# A nanobody against a Fic/DOC family protein

## The starting interface

The target is a Fic/DOC family protein from Gammaproteobacteria: PYDLLYWCALHQALFGDIYHWAGELRTIDISKGTTRFCNINRITPEANRLFNQLAQENYLVGLPYDSLIVKLAENYSDLNVIHPFREGNGRAQRLLFEHIIIN

The starting design is a 123-residue nanobody: QVQLVETGGGLVQAGGSLRLSCVASGGTISGYAMGWFRQAPGKERDFVAGISSDGGRTYYQDSVKGRFTISRDNAKNTVYLQMNSLKPEDTAVYYCKALRISRSRLYPVGAVWGRGTLVTVSS

Here is the predicted structure of the unmutated complex.
């Protein structure tokens, strides 16, 4: 059930009173320090790939603890690279990930 | 619970246009973010287009940007996907999704899929 619409809806719920653009995908490339985030034309393809991969892995349910920790870190890092919004990516990403791990 | 039914699919030649409708019943789509997804044969279901709960924000998969337009009419409880300049790679079953997240709980209070409508684009 987790997908790009879900991510955008979380962002709007978090920031709808703060940013008039809450829930919108960014239209410019961004970076933080030396990290270049996903190109604007790759946000949707990479999000589709990542969420489909998570669904195929049954949202990591049933993994042994050590394997779970590694997979969580990898998925969190993959989400972070996408960075789909102008601002507020960190909080929206953490909330999305909390929803995923809680099931 | 809101229920969604997609219509408007069919066979169309490349370069043509179709308009998909997603009609809701059993509740209002007011307050729901709405989206279109598609699943090509042998492929996974991919996000295509979304529109915010207030209708002010739209966002699109890169490959359809400029060709597809999502819109909503809350009075008719309907969401549309206008598809222009269709290409064979647009062939898929198209699904409508409704999603509502409680702002106070930051948690989904409704998530619904439609049954899908087939769009076939011939060369």
């Amino acid at each position: 059930p987790y997908d790009l619409l879900y991510w955008c809806a979380l962002h709007q719920a978090l920031f709808g009173d703060i940013y008039h653009w809450a829930g919108e995908l960014r239209t410019i490339d961004i970076s933080k320090g030396t990290t270049r985030f996903c190109n604007i034309n790759r946000i949707t393809p990479e999000a589709n790939r990542l969420f489909n991969q998570l669904a195929q892995e049954n949202y990591l349910v049933g993994l042994p603890y050590d394997s779970l920790i590694v997979k969580l870190a990898e998925n969190y890092s993959d989400l972070n690279v996408i960075h789909p919004f102008r601002e507020g990516n960190g909080r929206a990403q953490r909330l999305l990930f909390e929803h995923i791990i809680i099931n | 619970q809101v229920q969604l039914v997609e219509t408007g699919g069919g066979l169309v030649q490349a370069g043509g246009s179709l308009r998909l409708s997603c009609v809701a019943s059993g509740g209002t789509i007011s307050g729901y973010a709405m989206g279109w997804f598609r699943q090509a044969p042998g492929k996974e279901r991919d996000f295509v287009a979304g529109i915010s709960s207030d209708g002010g924000r739209t966002y699109y998969q890169d490959s359809v940007k400029g060709r597809f337009t999502i819109s909503r009419d809350n009075a008719k409880n309907t969401v549309y996907l206008q598809m222009n300049s269709l290409k064979p790679e647009d062939t898929a079953v198209y699904y409508c999704k409704a999603l509502r997240i409680s702002r106070s709980r930051l948690y989904p209070v409704g998530a619904v899929w439609g049954r899908g409508t087939l769009v076939t684009v011939s060369s």

All structures and binding effects here are inferred by computation, not observed. Residues are numbered sequentially along each chain, without an antibody scheme.

The binder's CDR3 lies along a target helix, with L99, I101, L106 and P108 covering the target's L5, Y6, A9, L10, A13 and L14. Binder K97 and R103 form salt bridges to target D3 and D17. CDR2 meets the target loop from H20 to L25, and the framework reaches target N41 to Q56. Each mutant is made from the current lead, initially this design.

## CDR3 and its neighbours on the helix

The binder is changed by L99M/R103G, and a large impairment of binding is predicted. Originally, L99 rests on target L5 and Y6, while R103 pairs with target D17 and hydrogen-bonds to the Q12 backbone. The mutant has no reliable pose. Glycine removes the charge and methionine is more flexible than leucine, so either could contribute.

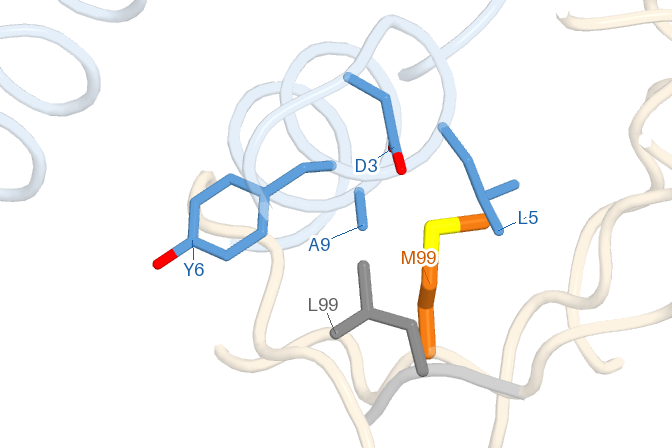
L99M overlaid on the earlier pose near target D3, L5, Y6 and A9, with the old side chain gray, the new one orange and target residues blue. Throughout, dashed lines are the polar contacts of just the one model drawn; the text counts only contacts that most of the models share.

Versus the current lead, R103M is probably a much weaker binder, and its placement is uncertain. Methionine keeps much of arginine's length but cannot pair with target D17, suggesting that this pose depends on arginine's polar tip.

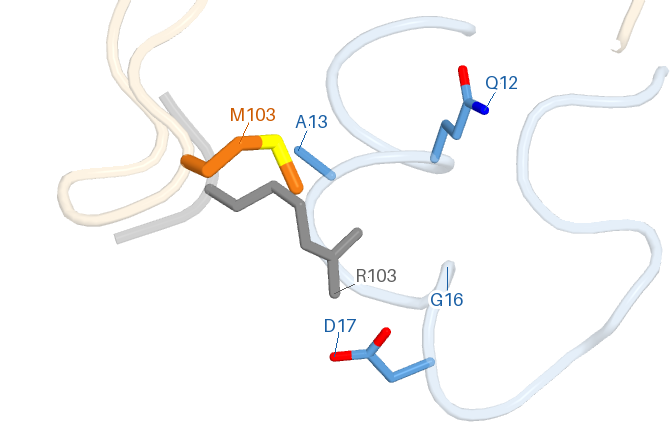
R103M beside target Q12, A13 and D17.

M34W/I101W/P108M is predicted to bind far worse than the lead. Binder M34 only grazes target L5, I101 covers target A9 and L10, and P108 meets target Y6. With all three enlarged, no convincing pose emerges. Crowding is plausible, but no single substitution can be blamed.

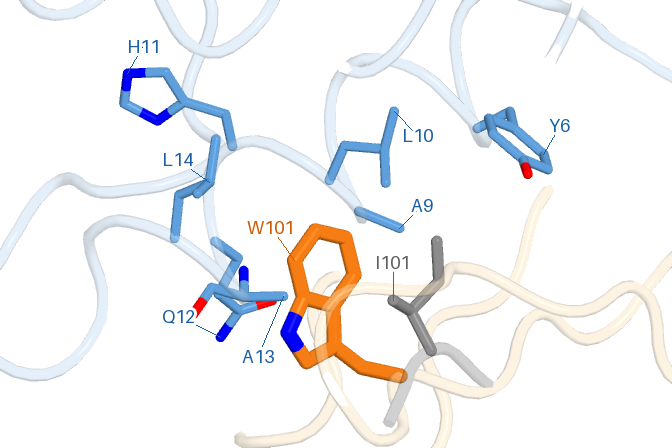
I101W overlaid on the earlier pose among target Y6, A9, L10 and A13.

With Y59R/L106A, modelled binding falls sharply. Binder Y59 lies against target C8 and L25, and L106 fills a hydrophobic patch formed by target A13, L14 and L95. The mutant, which cannot be placed reliably, puts a charge at the first site and withdraws nonpolar surface from the second.

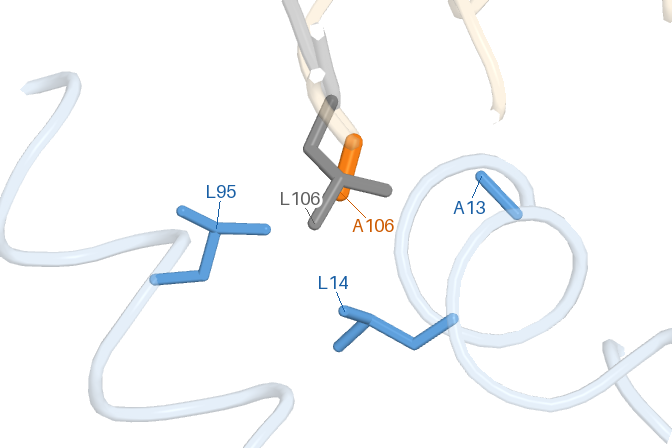
L106A facing target A13, L14 and L95.

P108V is probably a weaker binder than the lead. Proline sits against target Y6, whereas the valine mutant has no dependable pose. Valine is similarly small and nonpolar, so proline's restraint on the CDR3 backbone may be what matters.

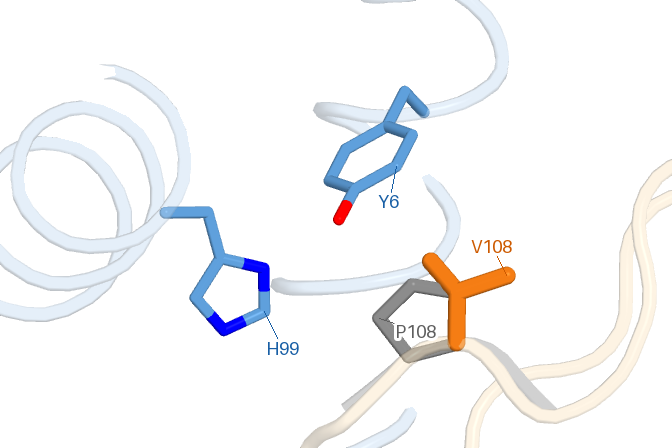
P108V near target Y6 and H99.

## CDR2 and the helix-to-loop junction

Y59N is predicted to bind far better and becomes the lead. Tyrosine rests on target C8 and L25, while asparagine keeps the L25 contact and hydrogen-bonds to the backbone of target G23 and L25. A small amide seems well matched to the loop's accessible backbone. Binder D62 also gains a backbone hydrogen bond with target T44, as binder F47 leaves that residue.

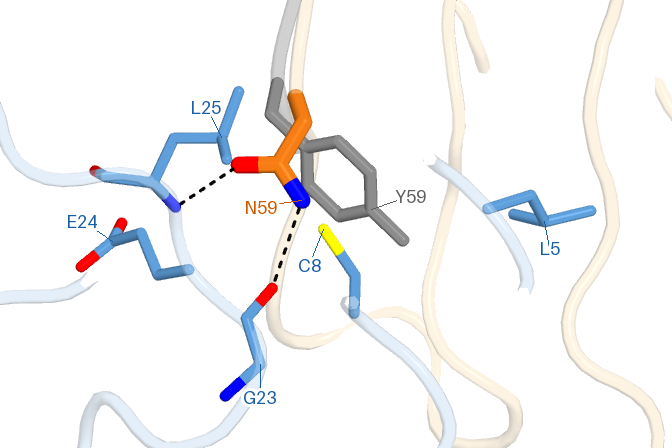
Y59N beside target C8, G23, E24 and L25.

Adding A33I has no net effect on predicted binding, and it is not kept. Isoleucine settles against target L5 and A9, which alanine scarcely reaches, but the extra nonpolar contact brings no evident gain.

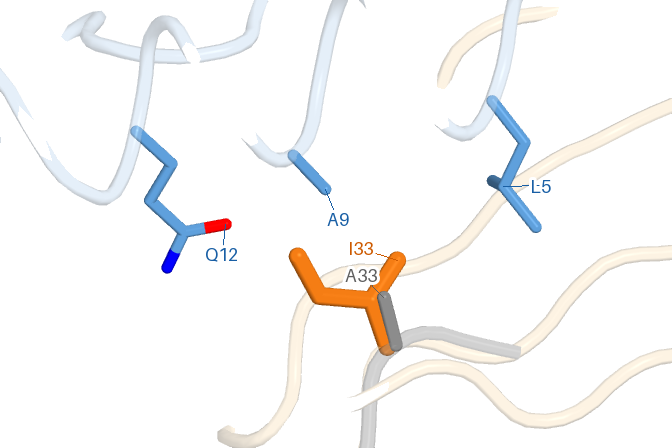
A33I near target L5, A9 and Q12.

Versus the lead, N59W/R103H/L106M is probably much weaker. Binder W59 spreads over the helix and loop, keeping the hydrogen bond to target G23 but losing the one to L25. H103 still touches target A13 but lacks the D17 salt bridge, while M106 preserves leucine's contacts. Binder R57 also loses its packing on target W21 and E24. The lost polar bonds may outweigh the added surface.

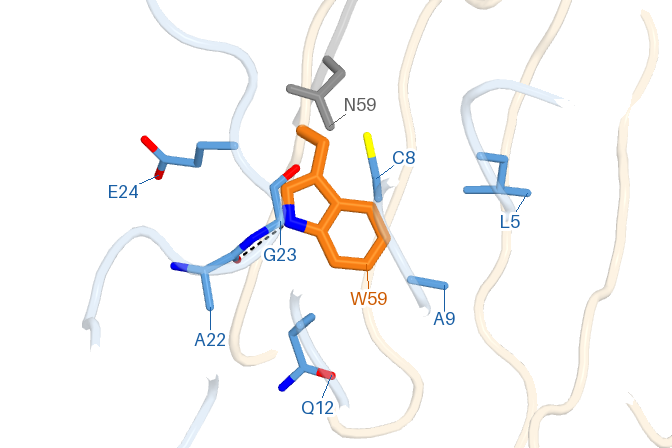
N59W among target L5, C8, Q12, G23 and E24.

R57S/L99D is expected to bind far worse and has no reliable pose. Serine shortens a side chain that reaches target H20, W21 and E24. Aspartate brings a negative charge to target L5 and Y6, near the acidic D3, which is plausibly unfavorable.

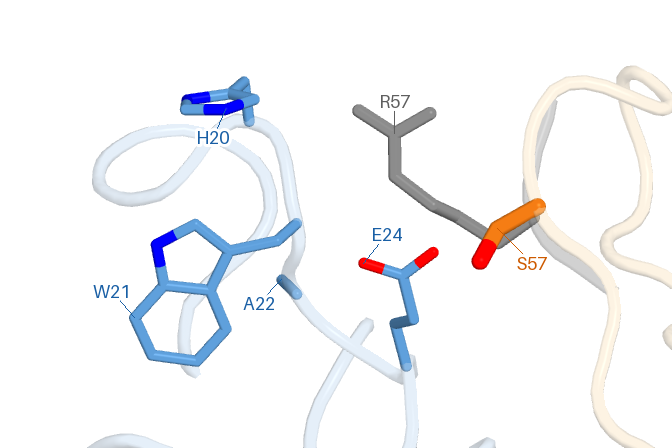
R57S overlaid on the earlier pose near target H20, W21 and E24.

## Around target D3, L5 and Y6

The substitution L99Y brings a large predicted loss of binding. Tyrosine keeps leucine's contacts with target L5 and Y6, hydrogen-bonds to their backbone and also reaches target A9. These added contacts do not explain the loss.

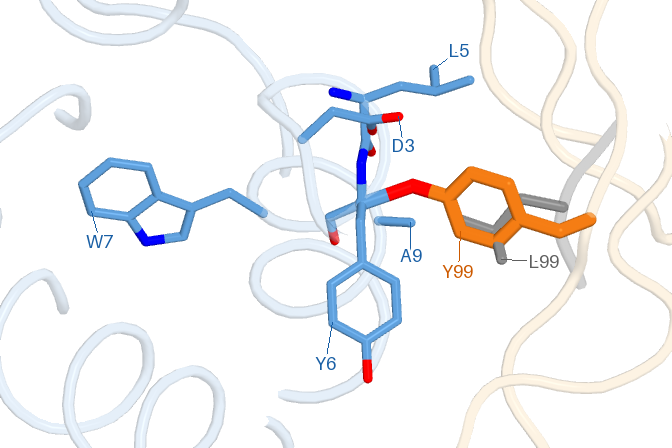
L99Y beside target D3, L5, Y6 and A9.

K97F is probably far weaker than the lead, and its placement is uncertain. Lysine pairs with target D3 and leans on target L5. Phenylalanine cannot form that salt bridge and may also be too bulky for this pose.

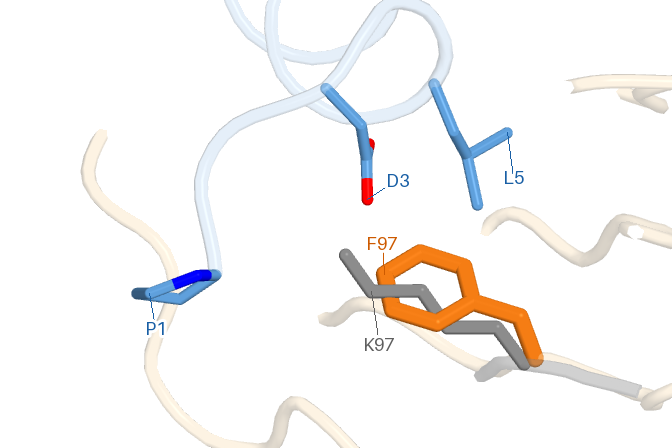
K97F overlaid on the earlier pose near target P1, D3 and L5.

N59Y/L99D/Y107I is predicted to bind far worse, with no convincing pose. It reverses the favorable substitution at binder position 59, again puts aspartate by target L5 and Y6, and replaces the ring that meets target H99. Their separate costs are unknown.

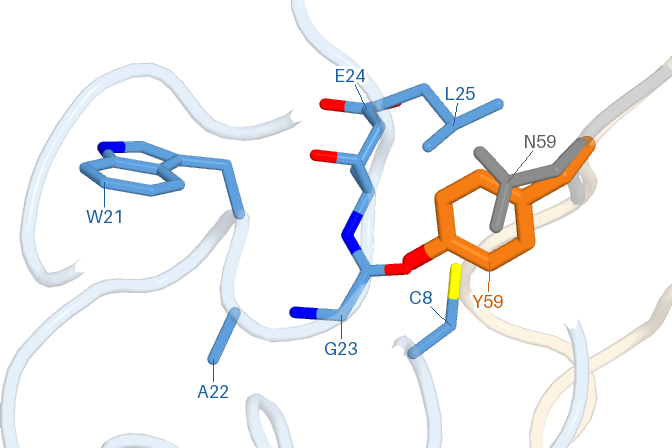
N59Y overlaid on the earlier pose near target C8, G23, E24 and L25.

## The CDR loops around target Q12

G31D leaves predicted binding essentially unchanged and is set aside. Neither glycine nor aspartate makes a steady contact with the target from this CDR1 position.

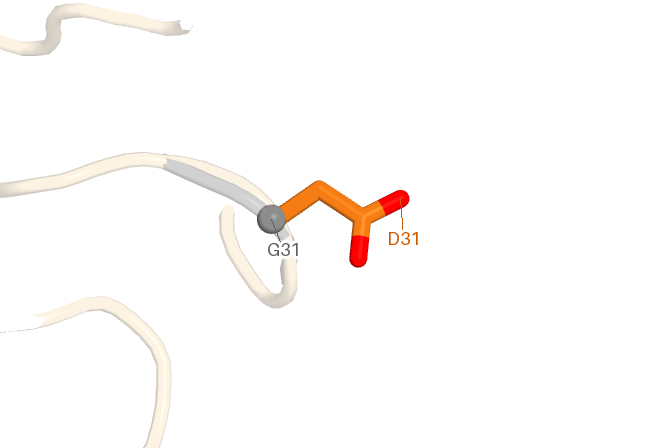
G31D, with no target residue close enough to be drawn.

R57E is probably about as good a binder as the lead, which stays in place. Glutamate gives up arginine's hydrogen bond to the target H20 backbone, gains one to target Q12, and still lies against target W21 and E24. Positive charge therefore seems dispensable here.

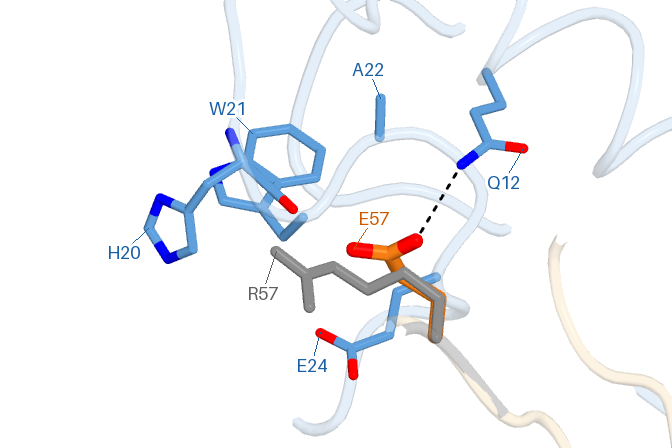
R57E among target Q12, H20, W21 and E24.

A33I/D54K/L99Y is predicted to bind better and becomes the lead, in a shifted pose. Binder I33 now covers target L5, C8 and A9. K54 hydrogen-bonds to the target H20 backbone, whereas aspartate only brushed target Q12. Y99 keeps target L5 and Y6 and adds a hydrogen bond to D3. Elsewhere, binder G31 and S52 gain hydrogen bonds to target Q12 and E24, while binder F37 leaves target D3 and L5.

Alone, A33I is neutral and L99Y strongly unfavorable, so the shift may be what accommodates them. D54K is not tested alone and cannot be given the credit.

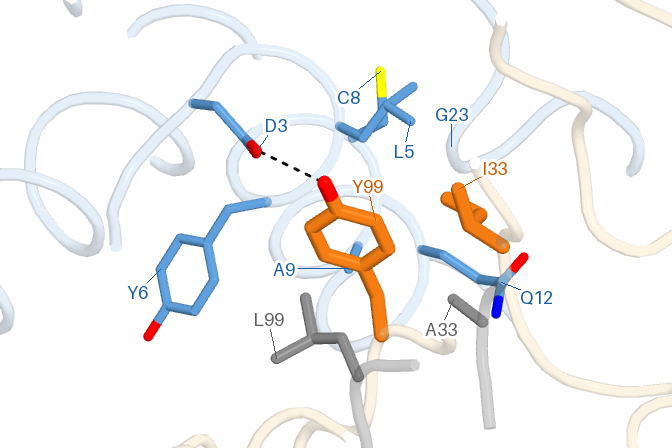
L99Y and A33I near target D3, L5, Y6, C8 and A9.

With G31D/R103S, predicted binding improves, and this mutant becomes the lead. Binder D31 keeps glycine's backbone hydrogen bond to target Q12. In the shifted pose R103 no longer pairs with target D17 and only grazes Q12, which may explain why it can now be replaced. The smaller serine fits against target A13. Binder K97 loses its salt bridge to target D3, and neither substitution's share of the gain is isolated.

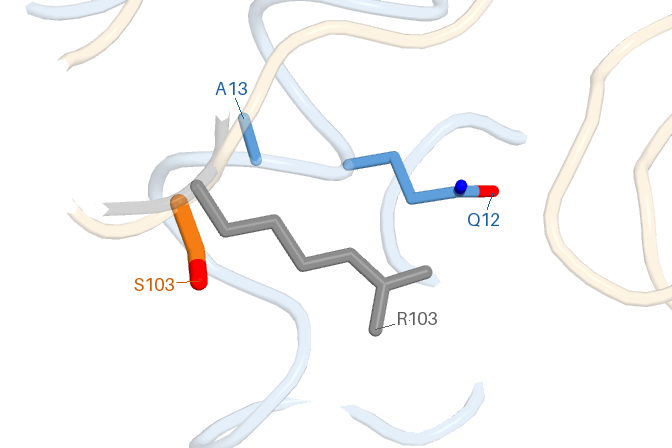
R103S beside target Q12 and A13.

## The resulting complex

The best design carries G31D/A33I/D54K/Y59N/L99Y/R103S. It has a confidently modelled interface and is predicted to bind far better than the start.

Its sequence is: QVQLVETGGGLVQAGGSLRLSCVASGGTISDYIMGWFRQAPGKERDFVAGISSKGGRTNYQDSVKGRFTISRDNAKNTVYLQMNSLKPEDTAVYYCKAYRISSSRLYPVGAVWGRGTLVTVSS

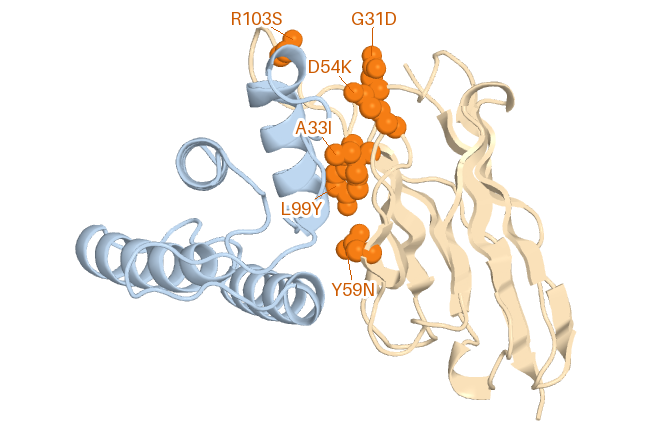
The whole final complex, with the target pale blue, the binder pale orange and side chains that differ from the start as orange spheres.

## What the target wants

The predictions favor nonpolar cover along the target helix from L5 to L14. Binder I33, I101, L106 and P108 supply it, with L106 also reaching target L95 and making a backbone hydrogen bond with H99. Y99 adds a ring that can hydrogen-bond to target D3, but is favored only in the shifted pose.

Around this patch, they favor polar partners: binder D31 and S53 for target Q12, and S52, K54 and R57 for the H20 to L25 loop. A small amide at binder position 59, the clearest single gain, ends up touching target L25 and hydrogen-bonding to T44. Framework F47 adds packing, and D62 pairs with target R42.

The predictions argue against large side chains at binder position 59, phenylalanine at 97 and replacing P108. Aspartate at 99, tryptophan at 101 and alanine at 106 are suspect, though tested only in combinations. Binder R103 appears worth keeping while it pairs with target D17; once that pairing is gone, a small serine is acceptable.